Q: The target is bacterial 50S ribosomal protein L10, with this sequence: MSNAIDTKKVVVDEITSKFKDSMSTVIVDYRGLSVSEVTELRKQLREAGVEFKVYKNTLTRRAVEQVELTGLNDFLTGPNAIAFSNEDVIAPAKIINEFAKKATKL

The starting minibinder is: GRRPSKRLALIFNSKNDKVDEDVARLARMPEGIEHTIEYKKGPGGRRRVLRLDVRANSKEDMQKVKDKIEDFLERIERRMQQ

Predicted complex (target, then binder):
């Protein structure tokens, strides 16, 4: 029977796998975006085949340690989402930055 | 009010060492931009990890940062297209 520790380990393993397998990853601080702005960003990323996932920062930090990206730990504070692309090196960052030019708080 | 700020954390694969020049170009921010940039290559030089933190004096200066990021990404994109 699973318990909370096993569930957290599964999520950490998932994040770790996505970091290892992706062609590109962007960590997005979406603080200050409206619900409609976040919804539109998710749509544009989805249409480009980019995953957009929200994880608890404590779980992401554990995954970052497993893939030796600990330089990102300070970044994993506050509301964050992670955009992963398995196929395109630039699409996550390009879409997010283009969106940020229109939504001045991003 | 608060000064505009922006953080970018980008992890990506590339075998092209000219990316190092693109990062150096990105790091040359306009005057009035406080910034920190960290750039690391993983084992074998394939995985690249870029972290950029900026704080600007105005929304106009922050737009210049977003334009520099756009230029950086366009250069990386061209390097991926043979």
């Amino acid at each position: 029977m699973s318990n909370a520790i096993d569930t957290k380990k599964v999520v950490v393993d998932e994040i770790t796998s996505k970091f290892k397998d992706s062609m590109s990853t962007v960590i997005v601080d979406y603080r200050g975006l409206s619900v409609s702005e976040v919804t539109e960003l998710r749509k544009q990323l989805r249409e480009a085949g980019v995953e957009f996932k929200v994880y608890k920062n404590t779980l992401t930090r554990r995954a970052v340690e497993q893939v030796e990206l600990t330089g990102l730990n300070d970044f994993l504070t506050g509301p964050n989402a992670i955009a992963f692309s398995n196929e395109d090196v630039i699409a996550p960052a390009k879409i997010i930055n283009e969106f940020a030019k229109k939504a001045t708080k991003l | 009010g608060r000064r505009p700020s922006k953080r970018l954390a980008l992890i990506f694969n590339s075998k092209n060492d000219k990316v190092d020049e693109d990062v150096a170009r990105l790091a040359r921010m306009p005057e009035g931009i406080e910034h920190t940039i960290e750039y690391k290559k993983g084992p074998g030089g394939r995985r690249r990890v870029l972290r950029l933190d900026v704080r600007a004096n105005s929304k106009e200066d922050m737009q210049k940062v977003k334009d520099k990021i756009e230029d950086f990404l366009e250069r990386i994109e061209r390097r991926m297209q043979q």

A: All structures and outcomes here are computed predictions, untested by experiment.

Q: Does swapping the binder's glutamine 63 to valine favor complex formation? Gln63, in helix 2, only grazes the target's Lys101.

A: Predicted formation is essentially unaffected, so the starting design remains the current lead. Valine makes no lasting contact with the target, and there was probably little to lose.

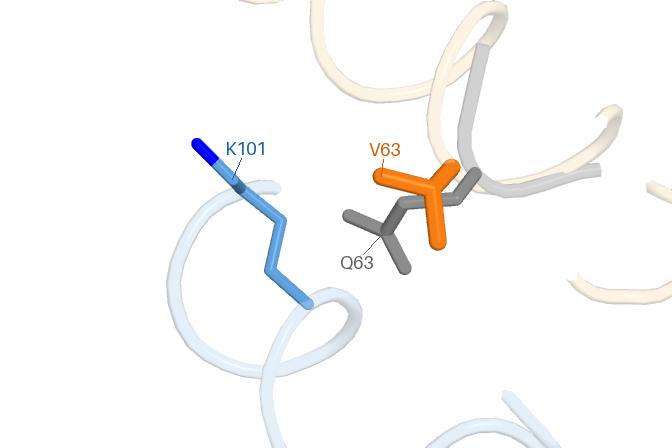
Glutamine 63 to valine beside the target's Lys101, with the old side chain gray, the new one orange and the target blue. Only one of the repeated predictions is pictured each time, with dashes for its possible hydrogen bonds; the discussion ignores those that don't recur across predictions.

Q: The binder's Ala9, in strand 1, pairs backbones with the target's Ile27 and rests against Ile27 and Phe75. With alanine 9 to tryptophan, would the binder hold more firmly?

A: No, far less firmly, by the prediction. Tryptophan keeps those contacts and also reaches the target's Val64, Leu72 and Leu76, but the binder's Leu10 loses the target's Ala93. Fitting in so large a ring may strain the surrounding interface.

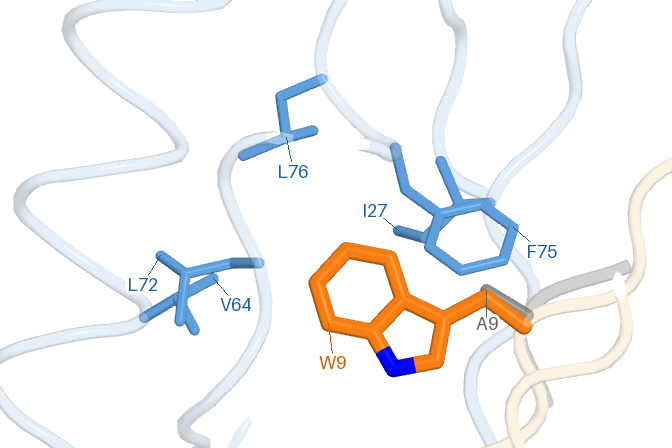
Alanine 9 to tryptophan, with the target's Ile27, Val64, Leu72, Phe75 and Leu76.

Q: Is isoleucine 69 to asparagine tolerated? This helix 2 residue lies against the target's Asn97.

A: Yes, predicted affinity is about unchanged, and the current lead stays. Asparagine only brushes Asn97, which suggests that close packing there matters little.

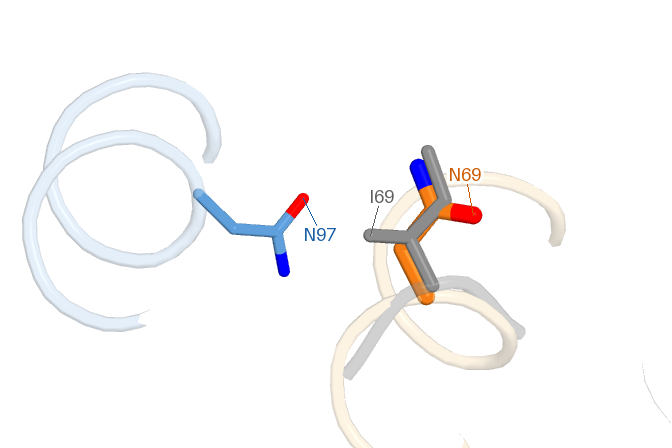
Isoleucine 69 to asparagine, with the target's Asn97.

Q: Back beside the target's Ile27 and Phe75, is the complex favored or disfavored by alanine 9 to asparagine?

A: Strongly disfavored, as modelled. Asparagine still touches both and hydrogen bonds to the Ile27 backbone, but the backbone-to-backbone pairing there is gone, as is the bond from the binder's Lys6 to the target's Leu106. A polar amide probably suits this greasy patch poorly.

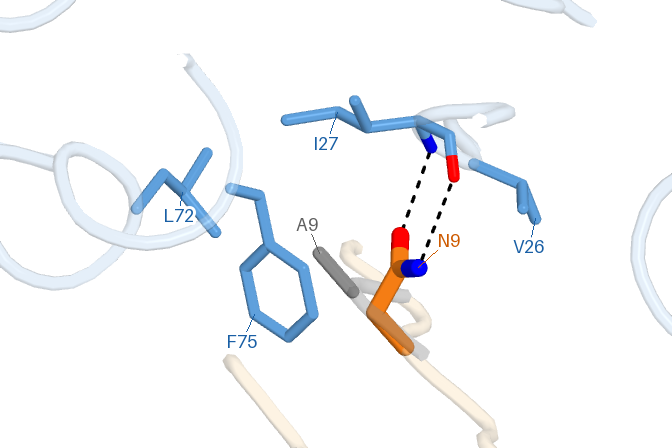
Alanine 9 to asparagine, with the target's Val26, Ile27, Leu72 and Phe75.

Q: Ser5, in the binder's strand 1, has no stable contact with the target. Would serine 5 to arginine give a firmer hold?

A: Yes, the predicted hold is firmer, and this design becomes the current lead. Arginine makes no stable contact either. The binder's Arg51 settles against the target's Gly71, Leu72 and Phe75, while other contacts go, including the salt bridge from the binder's Arg7 to the target's Asp29. These mixed shifts do not clearly explain the gain.

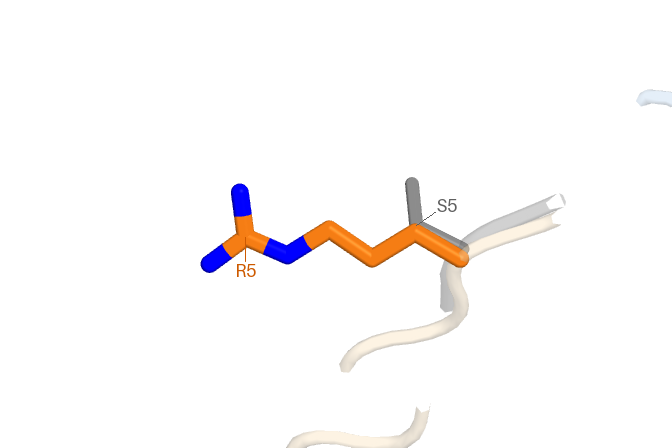
Serine 5 to arginine, with no target residue near enough to draw.

Q: With Arg5 carried forward, is lysine 66 to glutamate tolerated? In helix 2, Lys66 lies against the target's Ala100 and Lys101, hydrogen bonds to the Ala100 backbone, and bonds to Asn97 through its own backbone.

A: No, much predicted affinity is lost. Glutamate keeps the packing and the Asn97 bond but loses the bond to Ala100. It cannot donate to a backbone carbonyl as lysine can, and a negative charge is probably unwelcome at the carboxyl end of this target helix.

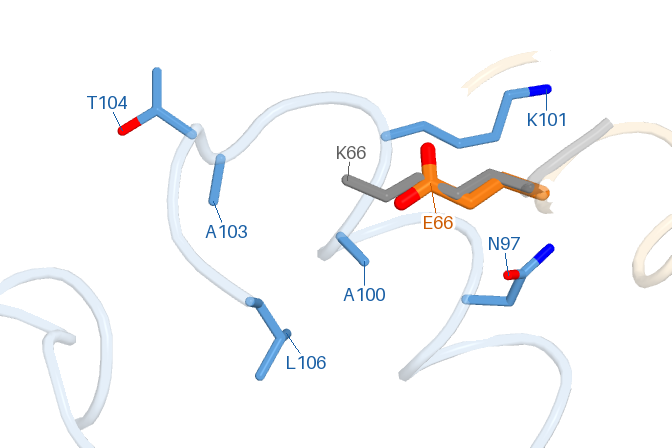
Lysine 66 to glutamate, with the target's Asn97, Ala100, Lys101 and Thr104.

Q: The binder's Leu10, in strand 1, touches the target's Ala93. Does leucine 10 to proline favor the complex?

A: It disfavors the predicted complex. Proline leaves Ala93 and just skims the target's Thr25 and Val26, while the binder's Ala9 and Ile11 lose packing against the target's Ile27 and Leu72, respectively. With its constrained ring and no amide hydrogen, proline likely distorts the strand.

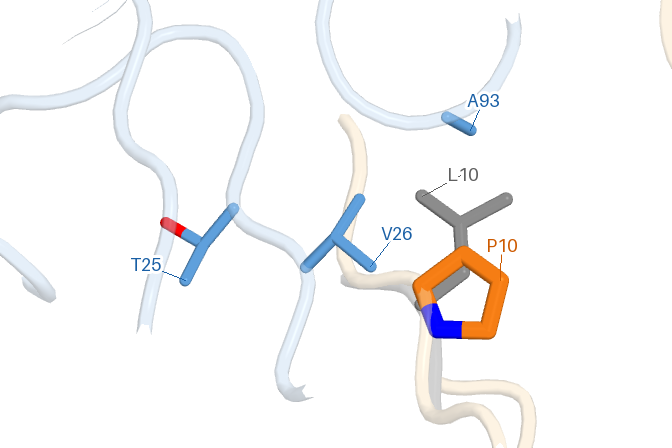
Leucine 10 to proline, with the target's Thr25, Val26 and Ala93.

Q: On the same strand, Leu8 only lightly touches the target's Val26 and Phe75. Would leucine 8 to alanine tighten the hold?

A: No, the hold is expected to weaken. Alanine makes glancing contact with the target's Ile27, Val28 and Phe75, and the binder's Arg51 stops resting against the target's Gly71. Leucine may support the binder's own fold, though the contacts do not settle this.

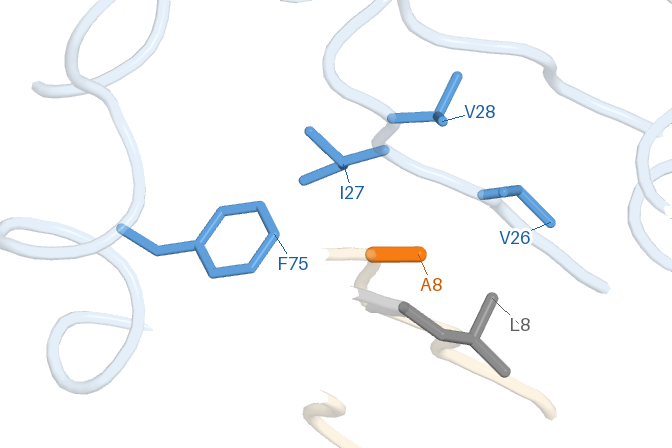
Leucine 8 to alanine, with the target's Val26, Ile27, Val28 and Phe75.

Q: Is leucine 10 to alanine tolerated, given that this leucine meets the target's Ala93?

A: Yes, computed affinity is about the same, and the current lead stands. Like proline, alanine gives up Ala93 and only grazes the target's Thr25 and Val26. That points to the backbone, more than the missing contact, as proline's problem.

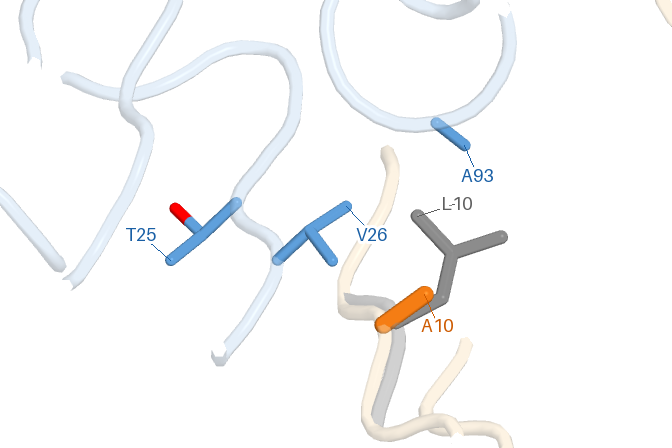
Leucine 10 to alanine, with the target's Thr25, Val26 and Ala93.

Q: What does alanine 9 to glycine do to complex formation? It removes the methyl group beside the target's Ile27 and Phe75.

A: Formation is predicted to be heavily disfavored. Glycine keeps the backbone pairing with Ile27 but loses the packing against both residues. It probably leaves a hydrophobic gap and makes the strand more flexible.

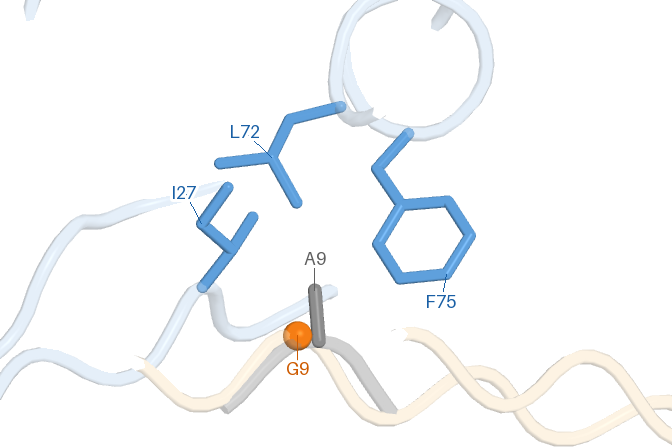
Alanine 9 to glycine, with the target's Ile27, Leu72 and Phe75.

Q: Arg51, in the binder's strand 3, forms a salt bridge with the target's Asp74, bonds to the Gly71 backbone and lies against Gly71, Leu72 and Phe75. Would the binder hold better with arginine 51 to leucine?

A: No, about as firmly as before in the prediction, so the swap is not kept. Leucine retains only the packing against Gly71 and Phe75. The polar bonds seem dispensable, or perhaps hydrophobic contact makes up for them.

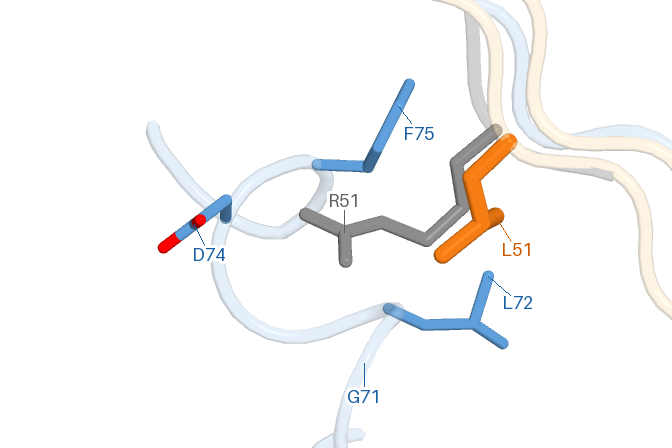
Arginine 51 to leucine, with the target's Gly71, Leu72, Asp74 and Phe75.

Q: Asp20, in the binder's helix 1, makes no lasting target contact. Is aspartate 20 to lysine tolerated?

A: Yes, and predicted affinity even improves, making this design, with Arg5 and Lys20, the current lead. Lysine also stays clear of the target. Elsewhere, the binder's Arg7 and Arg47 gain bonds to the target backbone at Phe75 and Ser22, respectively, and the binder's Pro43 meets the target's Glu68. The effect looks indirect, perhaps through overall charge or a shift in the fold.

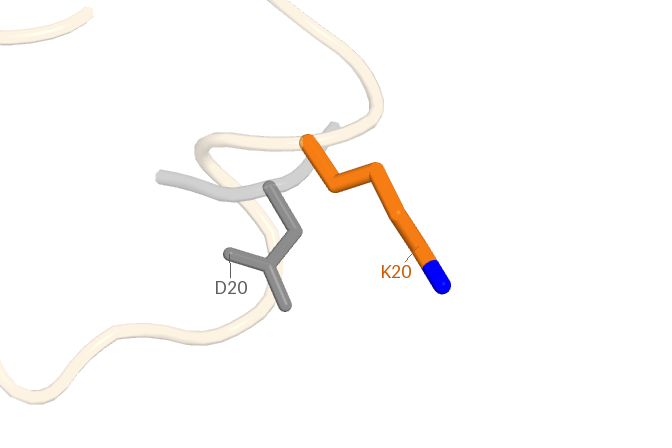
Aspartate 20 to lysine, with no target residue within drawing range.

Q: The binder's Leu73, in helix 2, sits against the target's Ala93. Is the complex favored by leucine 73 to serine?

A: No, it is sharply disfavored in the model. Serine touches the target's Lys94 instead, and contacts shift as far away as the binder's Lys6 and Pro43. A small polar residue probably cannot supply the hydrophobic bulk that seats this helix.

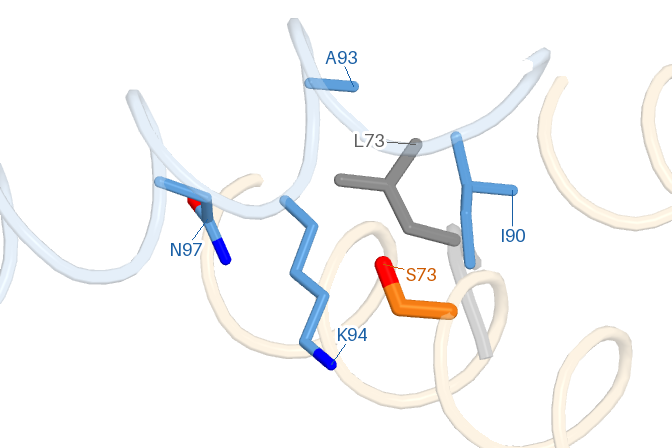
Leucine 73 to serine, with the target's Ile90, Ala93, Lys94 and Asn97.

Q: Leu52, in the binder's strand 3, just brushes the target's Phe75. Would leucine 52 to tryptophan strengthen the grip?

A: No, the predicted grip is far weaker. Tryptophan has no more contact with Phe75, and the binder's Arg7 loses its bond to that residue's backbone. So small a change hardly explains the drop; the ring may crowd the binder's own core.

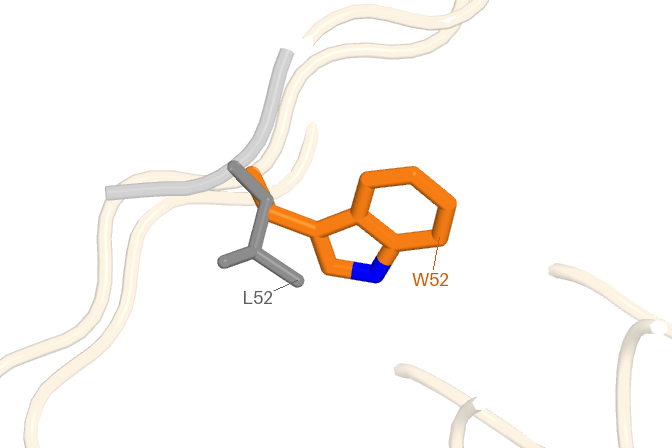
Leucine 52 to tryptophan, with no target residue close enough to show.

Q: Is affinity preserved with glutamate 77 to arginine? In helix 2, Glu77 touches the target's Ile90 and forms a salt bridge with its Lys94.

A: No, predicted affinity falls. Arginine still touches Ile90 but puts a positive charge near Lys94, so repulsion is a likely cause. The binder's Leu10 and Met80 also lose their contacts with the target's Ala93 and Val89.

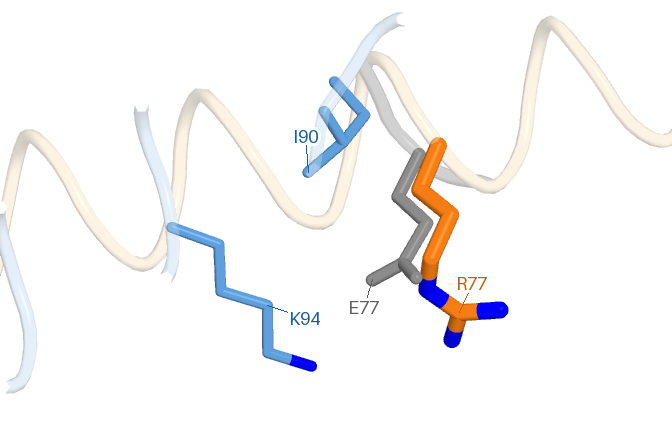
Glutamate 77 to arginine, with the target's Ile90 and Lys94.

Q: Ile11, in the binder's strand 1, pairs backbones with the target's Thr25 and nestles against Thr25, Ile27 and Leu72. Does isoleucine 11 to glutamine help or hinder complex formation?

A: It is predicted to hinder it. The pairing survives, but glutamine trades that packing for contact with the target's Leu69. This largely nonpolar surface probably prefers a branched hydrocarbon to an amide.

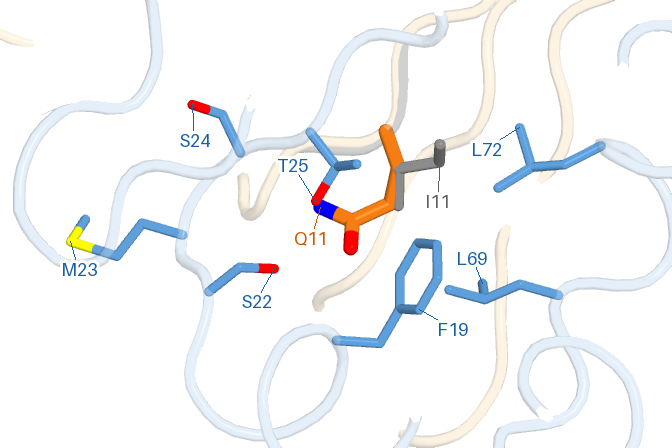
Isoleucine 11 to glutamine, with target residues including Phe19, Thr25, Leu69 and Leu72.

Q: Returning to the binder's Leu10, against the target's Ala93, would leucine 10 to tyrosine make the hold firmer?

A: Yes, firmer as modelled, and this design becomes the current lead. Tyrosine keeps Ala93, adds the target's Val26 and hydrogen bonds to its Val89 backbone. The ring likely fills spare room while the hydroxyl anchors it. The gain comes even though the binder's Glu77 loses its salt bridge to the target's Lys94.

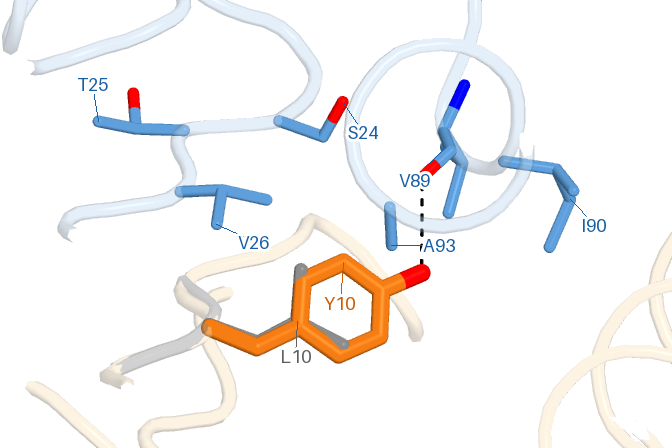
Leucine 10 to tyrosine, with target residues including Val26, Val89 and Ala93.

Q: Which design is best overall?

A: The one combining serine 5 to arginine, aspartate 20 to lysine and leucine 10 to tyrosine, which is predicted to bind far better than the start. Its sequence is: GRRPRKRLAYIFNSKNDKVKEDVARLARMPEGIEHTIEYKKGPGGRRRVLRLDVRANSKEDMQKVKDKIEDFLERIERRMQQ

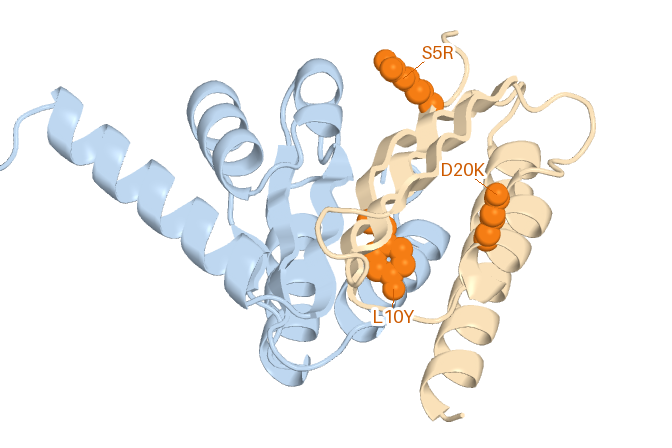
The whole final complex, with the target pale blue, the binder pale orange and the binder's Arg5, Tyr10 and Lys20 as orange spheres.

Q: What does this target want from a binder?

A: The predictions favor a strand that pairs with the target's backbone at Met23, Thr25 and Ile27, and a helix lying along the target's Ile90 to Lys101. On the binder's strand, they favor alanine at 9, where glycine, asparagine and tryptophan all cost heavily. They prefer tyrosine at 10, for its packing and hydrogen bond, and a hydrophobic residue such as isoleucine at 11. On the binder's helix, they favor a positive hydrogen bond donor at 66, hydrophobic bulk at 73, and glutamate over arginine at 77, near the target's Lys94.

Binder positions 51, 63 and 69 each accept the one replacement tried, and positive residues at 5 and 20 appear to help indirectly. The predictions argue against proline at 10, and against shrinking Leu8 or enlarging Leu52, even though those two binder residues hardly meet the target.